Antibody mutations at the surface of a DUF4406 protein

The target is a DUF4406 domain-containing protein from Erysipelotrichales. Its binding site combines the N-terminus, parts of several helices and strands, and a long C-terminal stretch.

Target sequence: MKVYISQPYAFKSDEEIVKVREDIIKQLHAYLKDVEVLDSVIQKEQTFGLKQLSQSILVLSDADAIIFAPGWEKSRGCRIEHTIAEEFHIPIINLQKKD

Starting antibody Fv: VH: EVQLVQSGAEVKKPGSSVKVSCKASGYIFDQYSMSWVRQAPGQGLEWMGEIFISKGMAYYAQKFQGRVTITADESTSTAYMELSSLRSEDTAVYYCARAESSGSYYFAYWGQGTLVTVSS VL: NFMLTQPHSVSESPGKTVTISCTRSSGSIDDENVQWYQQRPGSAPTTVIYRGSKRPSGVPDRFSGSIDSSSNSASLTISGLKTEDEADYYCQSQHDFSLEVVFGGGTKLTVL

Computed backbone of the complex, before any changes:
Amino acid sequence: MKVYISQPYAFKSDEEIVKVREDIIKQLHAYLKDVEVLDSVIQKEQTFGLKQLSQSILVLSDADAIIFAPGWEKSRGCRIEHTIAEEFHIPIINLQKKD
Amino acid sequence: EVQLVQSGAEVKKPGSSVKVSCKASGYIFDQYSMSWVRQAPGQGLEWMGEIFISKGMAYYAQKFQGRVTITADESTSTAYMELSSLRSEDTAVYYCARAESSGSYYFAYWGQGTLVTVSS
Amino acid sequence: NFMLTQPHSVSESPGKTVTISCTRSSGSIDDENVQWYQQRPGSAPTTVIYRGSKRPSGVPDRFSGSIDSSSNSASLTISGLKTEDEADYYCQSQHDFSLEVVFGGGTKLTVL
């Protein structure tokens, strides 16, 4: 099962981005068998957001399921990917709600 | 009008297999996933798995992994669920259901159900 | 992962209000991850609430959904109870980090 991780990158350090991603990957492997996490296009430049988002959509198009990292609602790119998942009926793996 | 019409009731012996069909109409078949849910007599609902028809990918509940196979035929707009190595505990009504949103697994459309009886 | 626990049965008189609970065994209850189904005898289930509190078209507004974080539970509330509401009711969620769906054990509503 190919899984795409949608996560916010803007104004986050490399360490923060990697930690969030690694935590999600660890949980996916703990709960699911035969998971391949697709390589996300990591965007740190805001001036090229649309071009990088289009490359992310190409990667997303190969996904069997998608998971949204905490804080995705505040990210334009993640909200667009979420709309794509809903409109194209891409399975959304549930993230445990944190209080 | 969305409709899900399932195959008729079946009586099976222990150790055999059953294949239930679910013919969909009134929507674009491969744009949605199809789930299978069963209900033993006097018992609750139990999710078995689903198929993402455009990808041909099926995902199964852990309990049924290795015994259930869910497939679809886009040319006939028909989903199938096959359960092998049948036991008396598999006696149930089997439903197909269409998910409305992948994020909430909201099942707005259900088939009429197929009774499968497993007895000696 | 987690279980959803419902009372086996509830009863109330016509015109009154009934509440059916759905308690999540581990992890925090999430209103975006709670659906409710009504099932009359001999029939397939029908959706009455999705994503915690939303009603599909055709479901009366006397059906409502809510959550209570302190008890880690969701509730289906039916006001203005009618004899036609007598049915089995199931809550449903998706497991964390999974595509697997879980149903509650079901609640038989009797309208006396």
């Amino acid at each position: 099962m190919k899984v795409y991780i949608s996560q916010p990158y803007a104004f986050k350090s490399d360490e923060e981005i990697v930690k969030v991603r690694e935590d999600i990957i660890k949980q996916l492997h703990a709960y699911l068998k035969d998971v391949e996490v697709l390589d996300s296009v990591i965007q740190k430049e805001q001036t090229f957001g649309l071009k990088q988002l289009s490359q992310s959509i190409l990667v997303l198009s190969d996904a069997d399921a998608i998971i949204f990292a905490p804080g995705w609602e505040k990210s334009r790119g993640c909200r667009i990917e979420h709309t794509i998942a809903e409109e194209f009926h891409i399975p959304i793996i549930n993230l445990q709600k944190k209080d | 009008e969305v409709q899900l019409v399932q195959s008729g009731a079946e009586v099976k012996k222990p150790g055999s297999s059953v294949k239930v069909s679910c013919k969909a109409s009134g929507y674009i078949f491969d744009q949605y996933s199809m789930s299978w849910v069963r209900q033993a007599p006097g018992q609750g609902l139990e999710w078995m798995g689903e198929i993402f028809i455009s990808k041909g990918m099926a995902y199964y509940a852990q309990k049924f992994q290795g015994r259930v196979t869910i497939t679809a035929d886009e040319s006939t707009s028909t989903a199938y669920m096959e359960l092998s190595s049948l036991r008396s505990e598999d006696t149930a009504v089997y439903y197909c259901a269409r998910a409305e949103s992948s994020g909430s697994y909201y099942f707005a459309y259900w088939g009429q159900g197929t009774l499968v009886t497993v007895s000696s | 992962n987690f279980m959803l626990t419902q009372p086996h049965s509830v009863s109330e008189s016509p015109g009154k209000t009934v509440t059916i609970s759905c308690t999540r065994s581990s992890g925090s209850i999430d209103d975006e991850n709670v659906q409710w189904y009504q099932q009359r005898p001999g029939s397939a289930p029908t959706t009455v609430i999705y994503r915690g509190s939303k009603r599909p078209s055709g479901v009366p507004d006397r059906f409502s959904g809510s959550i209570d974080s302190s008890s880690n539970s969701a509730s289906l509330t039916i006001s203005g109870l009618k004899t036609e509401d007598e049915a089995d009711y199931y809550c449903q969620s998706q497991h964390d980090f999974s595509l697997e769906v879980v149903f509650g054990g079901g609640t038989k509503l009797t309208v006396l």

HC and LC mark residues of the antibody's heavy and light chains, each numbered sequentially. All structures, gains, losses and neutral effects described here are computed, not measured. Each trial is compared with the template, the best design so far.

Q: What follows from HC Lys55Tyr in CDR-H2, LC Asn33Gln in CDR-L1 and LC Phe97Tyr in CDR-L3?

A: The set is predicted to impair binding greatly. In the template, HC Lys55 hydrogen-bonds to the target backbone, LC Asn33 grazes target Asn94, and LC Phe97 nestles among target Gln27, Leu28, Tyr31, Ile67 and Leu95. A hydroxyl may suit that largely nonpolar pocket poorly, but the variant has no reliable pose and no single mutation can be blamed.

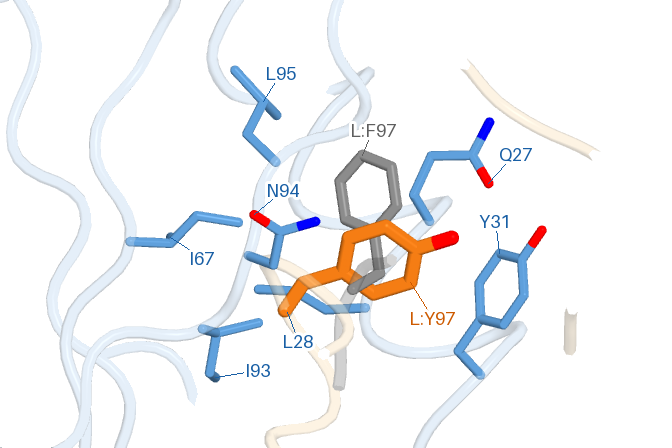
LC Phe97Tyr is overlaid on the template pose near target Leu28, Tyr31 and Leu95, with the old side chain gray, the new one orange and target residues blue. These views use one predicted model apiece and draw its polar contacts as dashes; the description keeps to bonds found in a majority of the models.

Q: What does HC Lys55Tyr do alone?

A: It is strongly disfavored by the calculation. The lysine donates hydrogen bonds to the backbone of target Ser61 and Ala63. The variant cannot be placed with confidence, but a rigid ring probably cannot reach those carbonyls as a flexible amine does.

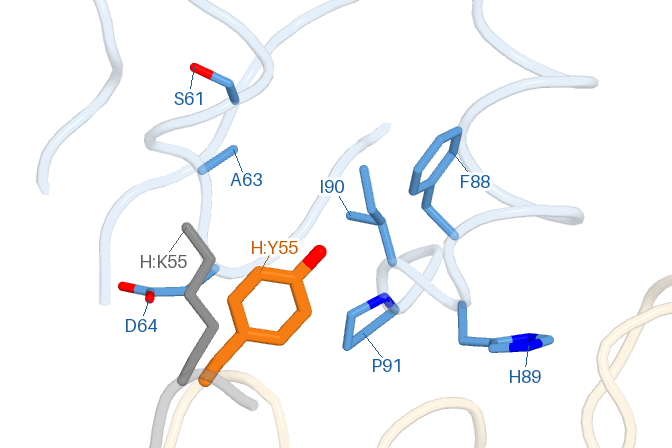
HC Lys55Tyr is shown with target Ser61, Ala63 and Asp64.

Q: How do HC Tyr32Leu in CDR-H1, HC Gly103Leu in CDR-H3 and LC Leu99Tyr in CDR-L3 fare?

A: They underperform in silico by a wide margin. In the template, HC Tyr32 rests against target His89, HC Gly103 skims target Ile92, and LC Leu99 lies against target Met1 and Ile93. Losing an aromatic partner for the histidine or crowding the nonpolar patch could be costly, though there is no dependable structure to tell.

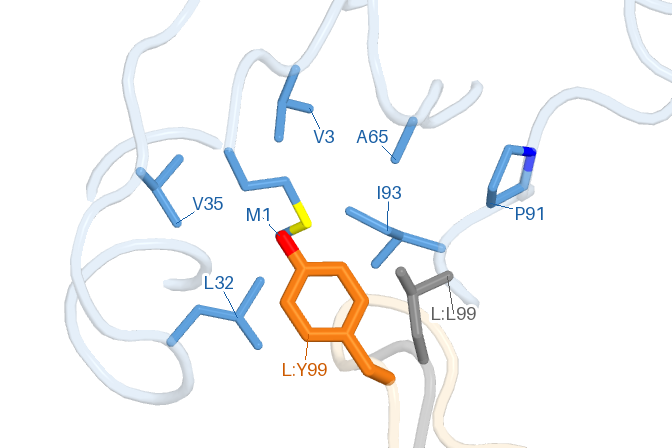
LC Leu99Tyr is overlaid on the template pose near target Met1, Ala65, Pro91 and Ile93.

Q: What happens with HC Met57Tyr in CDR-H2 plus LC Asp96Lys and LC Phe97Lys in CDR-L3?

A: The combination is predicted to be highly deleterious, and it yields no trustworthy pose. The template's HC Met57 contacts target Met1 and Asp64, while LC Asp96 hydrogen-bonds to target Asn94. Putting a charge in the hydrophobic pocket of LC Phe97 is a plausible cause, although this trial does not isolate it.

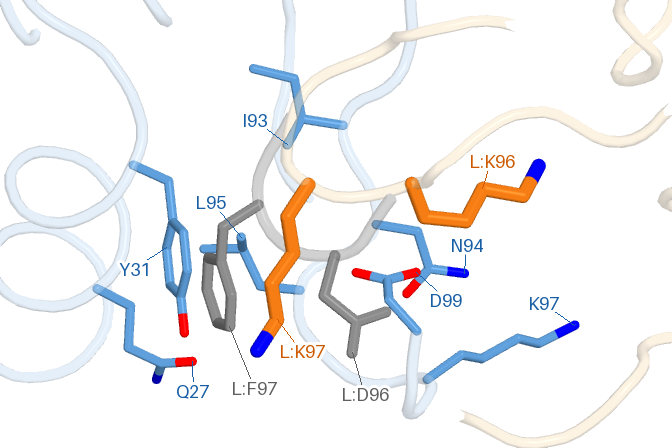
LC Phe97Lys and LC Asp96Lys are shown with target Tyr31, Asn94, Leu95 and Lys97.

Q: What if HC Met57Tyr comes with HC Gly103Phe and, in CDR-L1, LC Asp30Glu?

A: The result is predicted to be neutral, so the template stays. LC Glu30 forms a salt bridge with target Lys97, and HC Ser102 gains a hydrogen bond to the backbone of target Ala85. HC Tyr57 keeps target Met1 but loses Asp64, while HC Phe103 only brushes target Glu86. Gains and losses may cancel, or each may count for little.

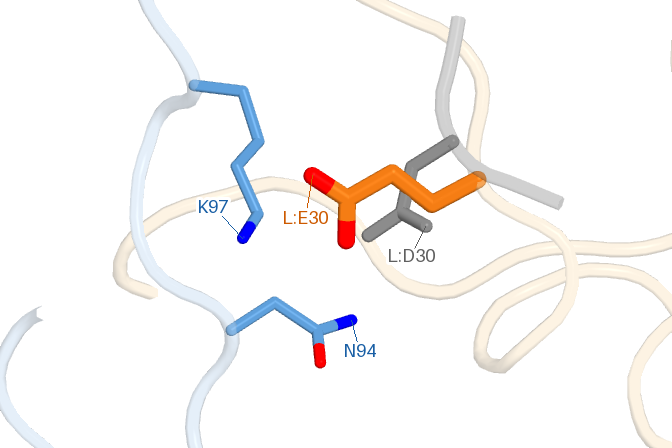
LC Asp30Glu is shown with target Asn94 and Lys97.

Q: What is the effect of LC Arg51His in CDR-L2 with LC Ser98Thr and LC Leu99Thr in CDR-L3?

A: It is computed to be very unfavorable, with no credible pose. LC Arg51 and LC Ser98 make only glancing contact in the template. Suspicion therefore falls on LC Leu99Thr, since a shorter, more polar side chain would cover target Met1 and Ile93 less well, but this is an inference.

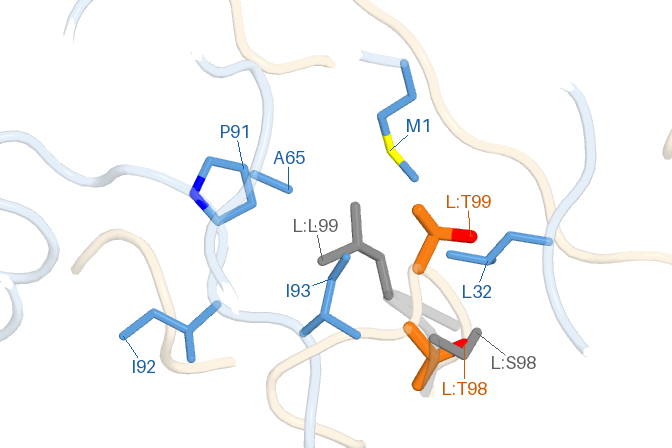
LC Leu99Thr and LC Ser98Thr are overlaid on the template pose near target Met1, Leu32 and Ile93.

Q: How do HC Tyr32Trp, HC Gly103Ser and LC Asp96Tyr fare?

A: They are predicted to improve binding greatly, and all three enter the template. HC Trp32 still lies against target His89. HC Ser103 contacts target Ile92 and hydrogen-bonds to target Glu86 and, through its own backbone, to target Asn94. Its neighbors HC Ser101 and HC Ser102 add hydrogen bonds around target Ala85 and Glu86.

LC Tyr96 trades the aspartate's hydrogen bond for packing along target Asn94, Leu95 and Gln96, while LC Gln94 loses its hold on target Ile92 and Asn94. Both the hydroxyl donors beside an acid and the broader packing may help, and their shares cannot be separated.

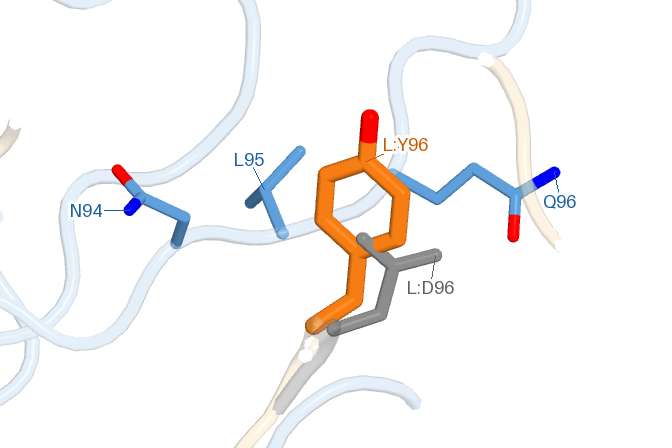
LC Asp96Tyr is shown with target Asn94, Leu95 and Gln96.

Q: What comes of HC Phe52Pro, HC Met57Phe and HC Tyr59Leu, all in CDR-H2?

A: The variant underperforms in silico. HC Pro52 still meets target Pro91, but HC Phe57 retains only target Asp64, and HC Leu59 touches target Pro91 where the tyrosine covered Met1 and Leu32. Withdrawing this loop from the hydrophobic target Met1 is a likely cost.

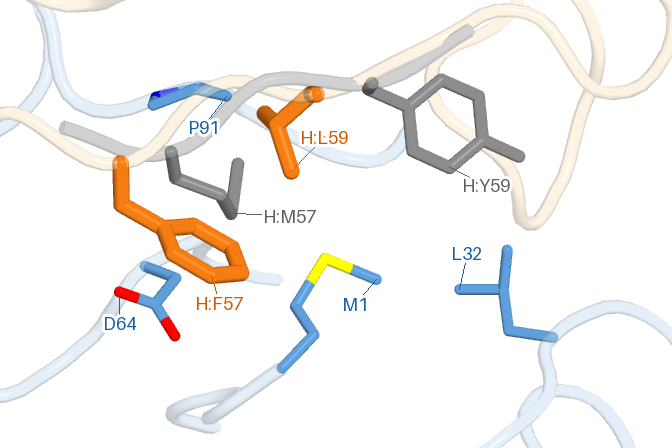
HC Met57Phe and HC Tyr59Leu are shown with target Met1, Leu32, Asp64 and Pro91.

Q: What does HC Ser103Asp do alone?

A: It is predicted to impair binding. The aspartate keeps target Ile92 and hydrogen-bonds to target His82, but sets a negative charge beside target Glu86. The bonds from HC residues 101, 102 and 103 to that glutamate disappear, suggesting that repulsion unsettles the loop.

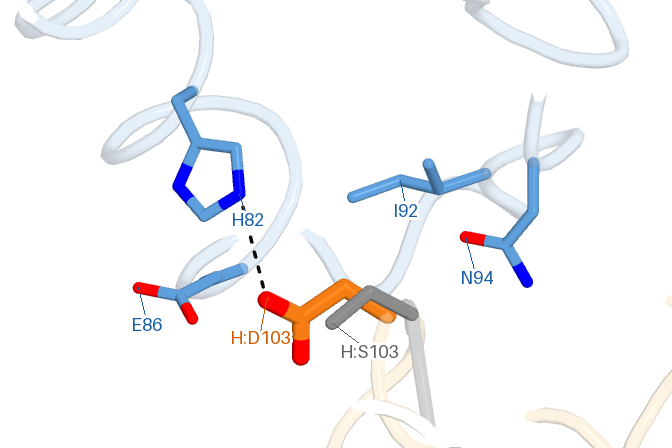
HC Ser103Asp is shown with target His82, Glu86 and Ile92.

Q: What happens with HC Phe52Tyr, LC Tyr96Val and, in CDR-H3, HC Ser101Lys?

A: The set is favored by the calculation and becomes the template. HC Tyr52 extends beyond target Pro91 to Asp64, His89 and Ile90. LC Val96 keeps target Leu95 and Gln96, LC Arg24 gains a hydrogen bond to that glutamine, and LC Gln94 regains the backbone of target Ile92.

HC Lys101 gives up the serine's bond to target Glu86 and finds no stable partner in this model. HC Lys55 and HC Ser102 also lose some hydrogen bonding. The new contacts apparently outweigh these losses, though no mutation can be credited alone.

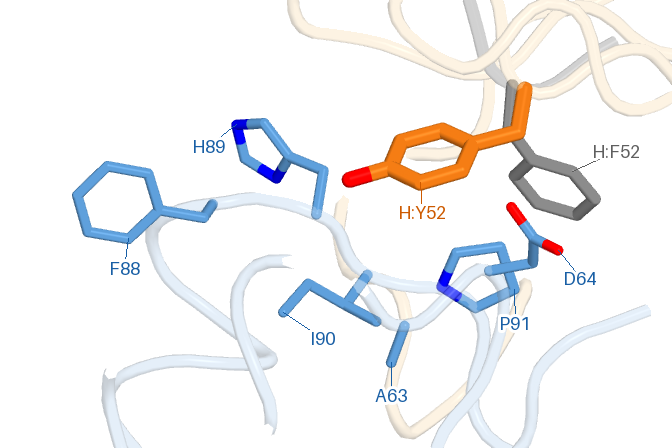
HC Phe52Tyr is shown with target Asp64, His89, Ile90 and Pro91.

Q: What follows from HC Tyr52Phe, LC Val96Asp and LC Phe97Val?

A: They are predicted to be severely deleterious. HC Phe52 contacts only target Pro91, and LC Asp96 loses target Leu95. LC Val97 preserves the backbone pairing with target Asn94 but no longer reaches target Ile67, so it may underfill the pocket. Heavy-chain contacts with target Met1, Leu32 and Glu86 are lost too.

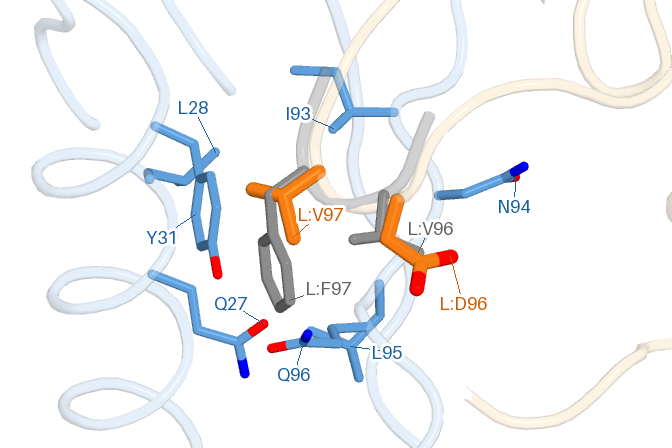
LC Phe97Val and LC Val96Asp are shown with target Leu28, Tyr31, Leu95 and Gln96.

Q: How does HC Trp32Tyr fare with LC His95Ala and LC Val96Asp in CDR-L3?

A: The combination is computed to be unfavorable. HC Tyr32 adds a hydrogen bond to target His89, and LC residue 95 remains marginal. LC Asp96 bonds to target Asn94 but leaves target Leu95, and LC Arg24 releases target Gln96. The new polar contacts seem not to repay what is lost along this stretch.

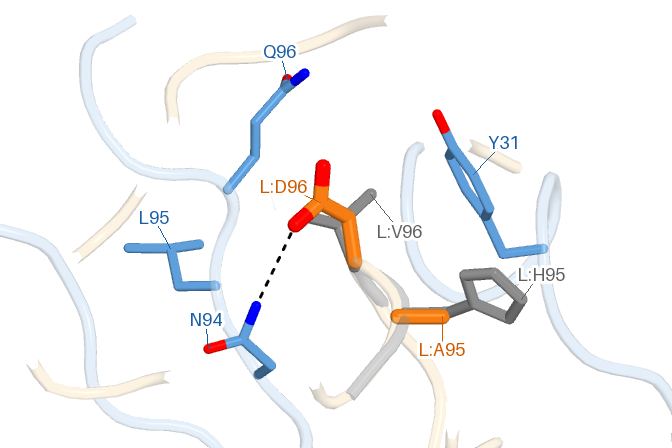
LC Val96Asp and LC His95Ala are shown with target Asn94, Leu95 and Gln96.

Q: What is the effect of HC Trp32Tyr, HC Tyr52Phe and HC Met57Phe?

A: The variant performs about level with the template in silico and is not carried forward. HC Tyr32 and HC Phe57 keep their predecessors' partners, while HC Phe52 narrows to target Pro91. New hydrogen bonds from HC Gln31 to target His89 and from HC Lys55 to target Ala63 may compensate. Because HC Trp32Tyr and HC Tyr52Phe are tolerated here, the light-chain mutations look more responsible for the preceding two results.

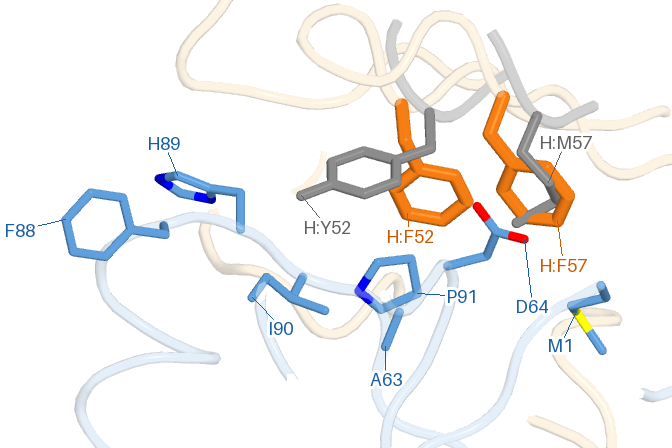
HC Tyr52Phe and HC Met57Phe are shown with target Met1, Asp64, His89 and Pro91.

Q: What does HC Met57Tyr do alone?

A: It is predicted to be beneficial and joins the template. Tyrosine meets the same target residues, Met1 and Asp64, so its own contacts do not explain the gain. A subtle repositioning may: HC Lys55 now leans on target Asp62, LC Asn1 on target Tyr31 and LC Leu99 on target Met1, although HC Ser102 loses target His89 and Ile90.

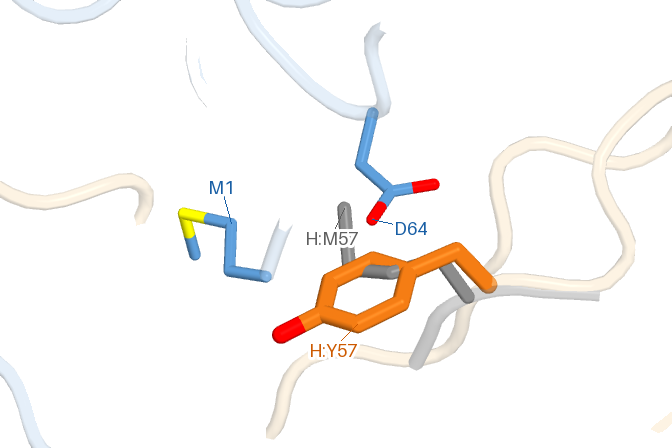
HC Met57Tyr is shown with target Met1 and Asp64.

Q: What comes of HC Tyr52Phe, HC Tyr57Met and LC Val96Asp?

A: They are heavily disfavored by the calculation. In this template, HC Tyr52 hydrogen-bonds to the backbone of target Phe88, which phenylalanine cannot do, and its packing against target His89 and Ile90 also goes. HC Met57 undoes a favorable mutation. LC Asp96 bonds to target Asn94 but abandons target Tyr31 and Leu95, while LC Arg24 and LC Ser28 lose their bonds to target Gln96. These losses probably add up.

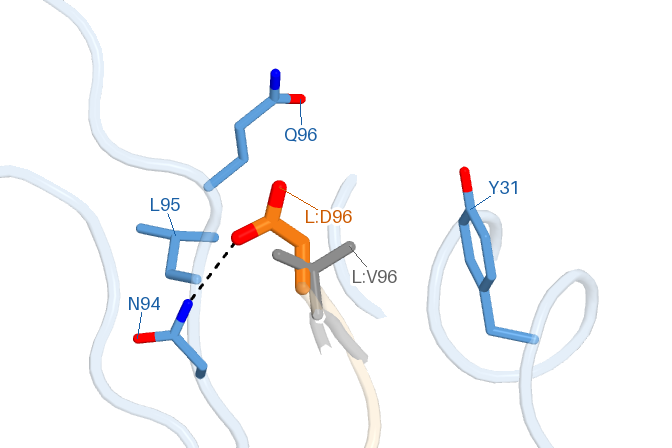
LC Val96Asp is shown with target Tyr31, Asn94, Leu95 and Gln96.

The best design overall carries HC Tyr32Trp, HC Phe52Tyr, HC Met57Tyr, HC Ser101Lys, HC Gly103Ser and LC Asp96Val, and it far outperforms the starting design in silico. Its interface is modelled with confidence, and there HC Lys101 forms a salt bridge with target Glu87.

Its sequence is: VH: EVQLVQSGAEVKKPGSSVKVSCKASGYIFDQWSMSWVRQAPGQGLEWMGEIYISKGYAYYAQKFQGRVTITADESTSTAYMELSSLRSEDTAVYYCARAEKSSSYYFAYWGQGTLVTVSS VL: NFMLTQPHSVSESPGKTVTISCTRSSGSIDDENVQWYQQRPGSAPTTVIYRGSKRPSGVPDRFSGSIDSSSNSASLTISGLKTEDEADYYCQSQHVFSLEVVFGGGTKLTVL

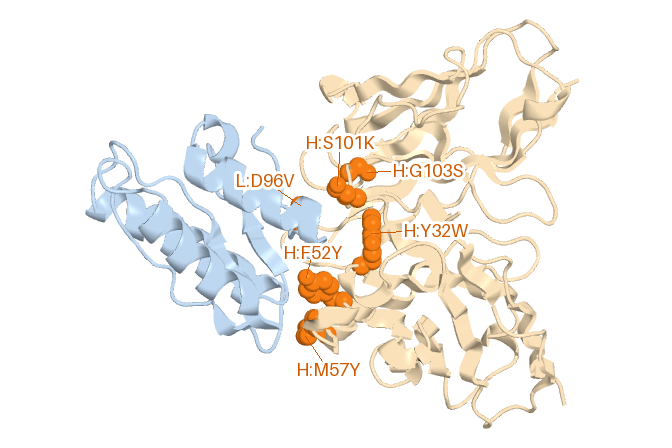
The whole complex is shown with the target pale blue, the antibody pale orange and side chains that differ from the start as orange spheres.

On the light chain, the predictions favor a hydrophobic CDR-L3. LC Phe97 fills the pocket lined by target Leu28, Tyr31, Ile67 and Leu95, LC Leu99 covers target Met1 and Ile93, and an uncharged residue such as valine at LC position 96 lies along target Leu95 and Gln96.

On the heavy chain, they favor an aromatic at position 32 against target His89, and tyrosines at 52, 57 and 59 across target Pro91, Asp64, Met1 and Leu32. They also favor lysine at HC position 55 for the backbone near target Ser61, and a neutral donor such as serine at HC position 103 near target Glu86. Lysine at HC position 101 is compatible with this acidic patch.

The calculations argue most directly against tyrosine at HC position 55 and aspartate at HC position 103. On evidence from combined mutations only, they also discourage a charge at LC position 96 and the replacement of LC Phe97 or LC Leu99.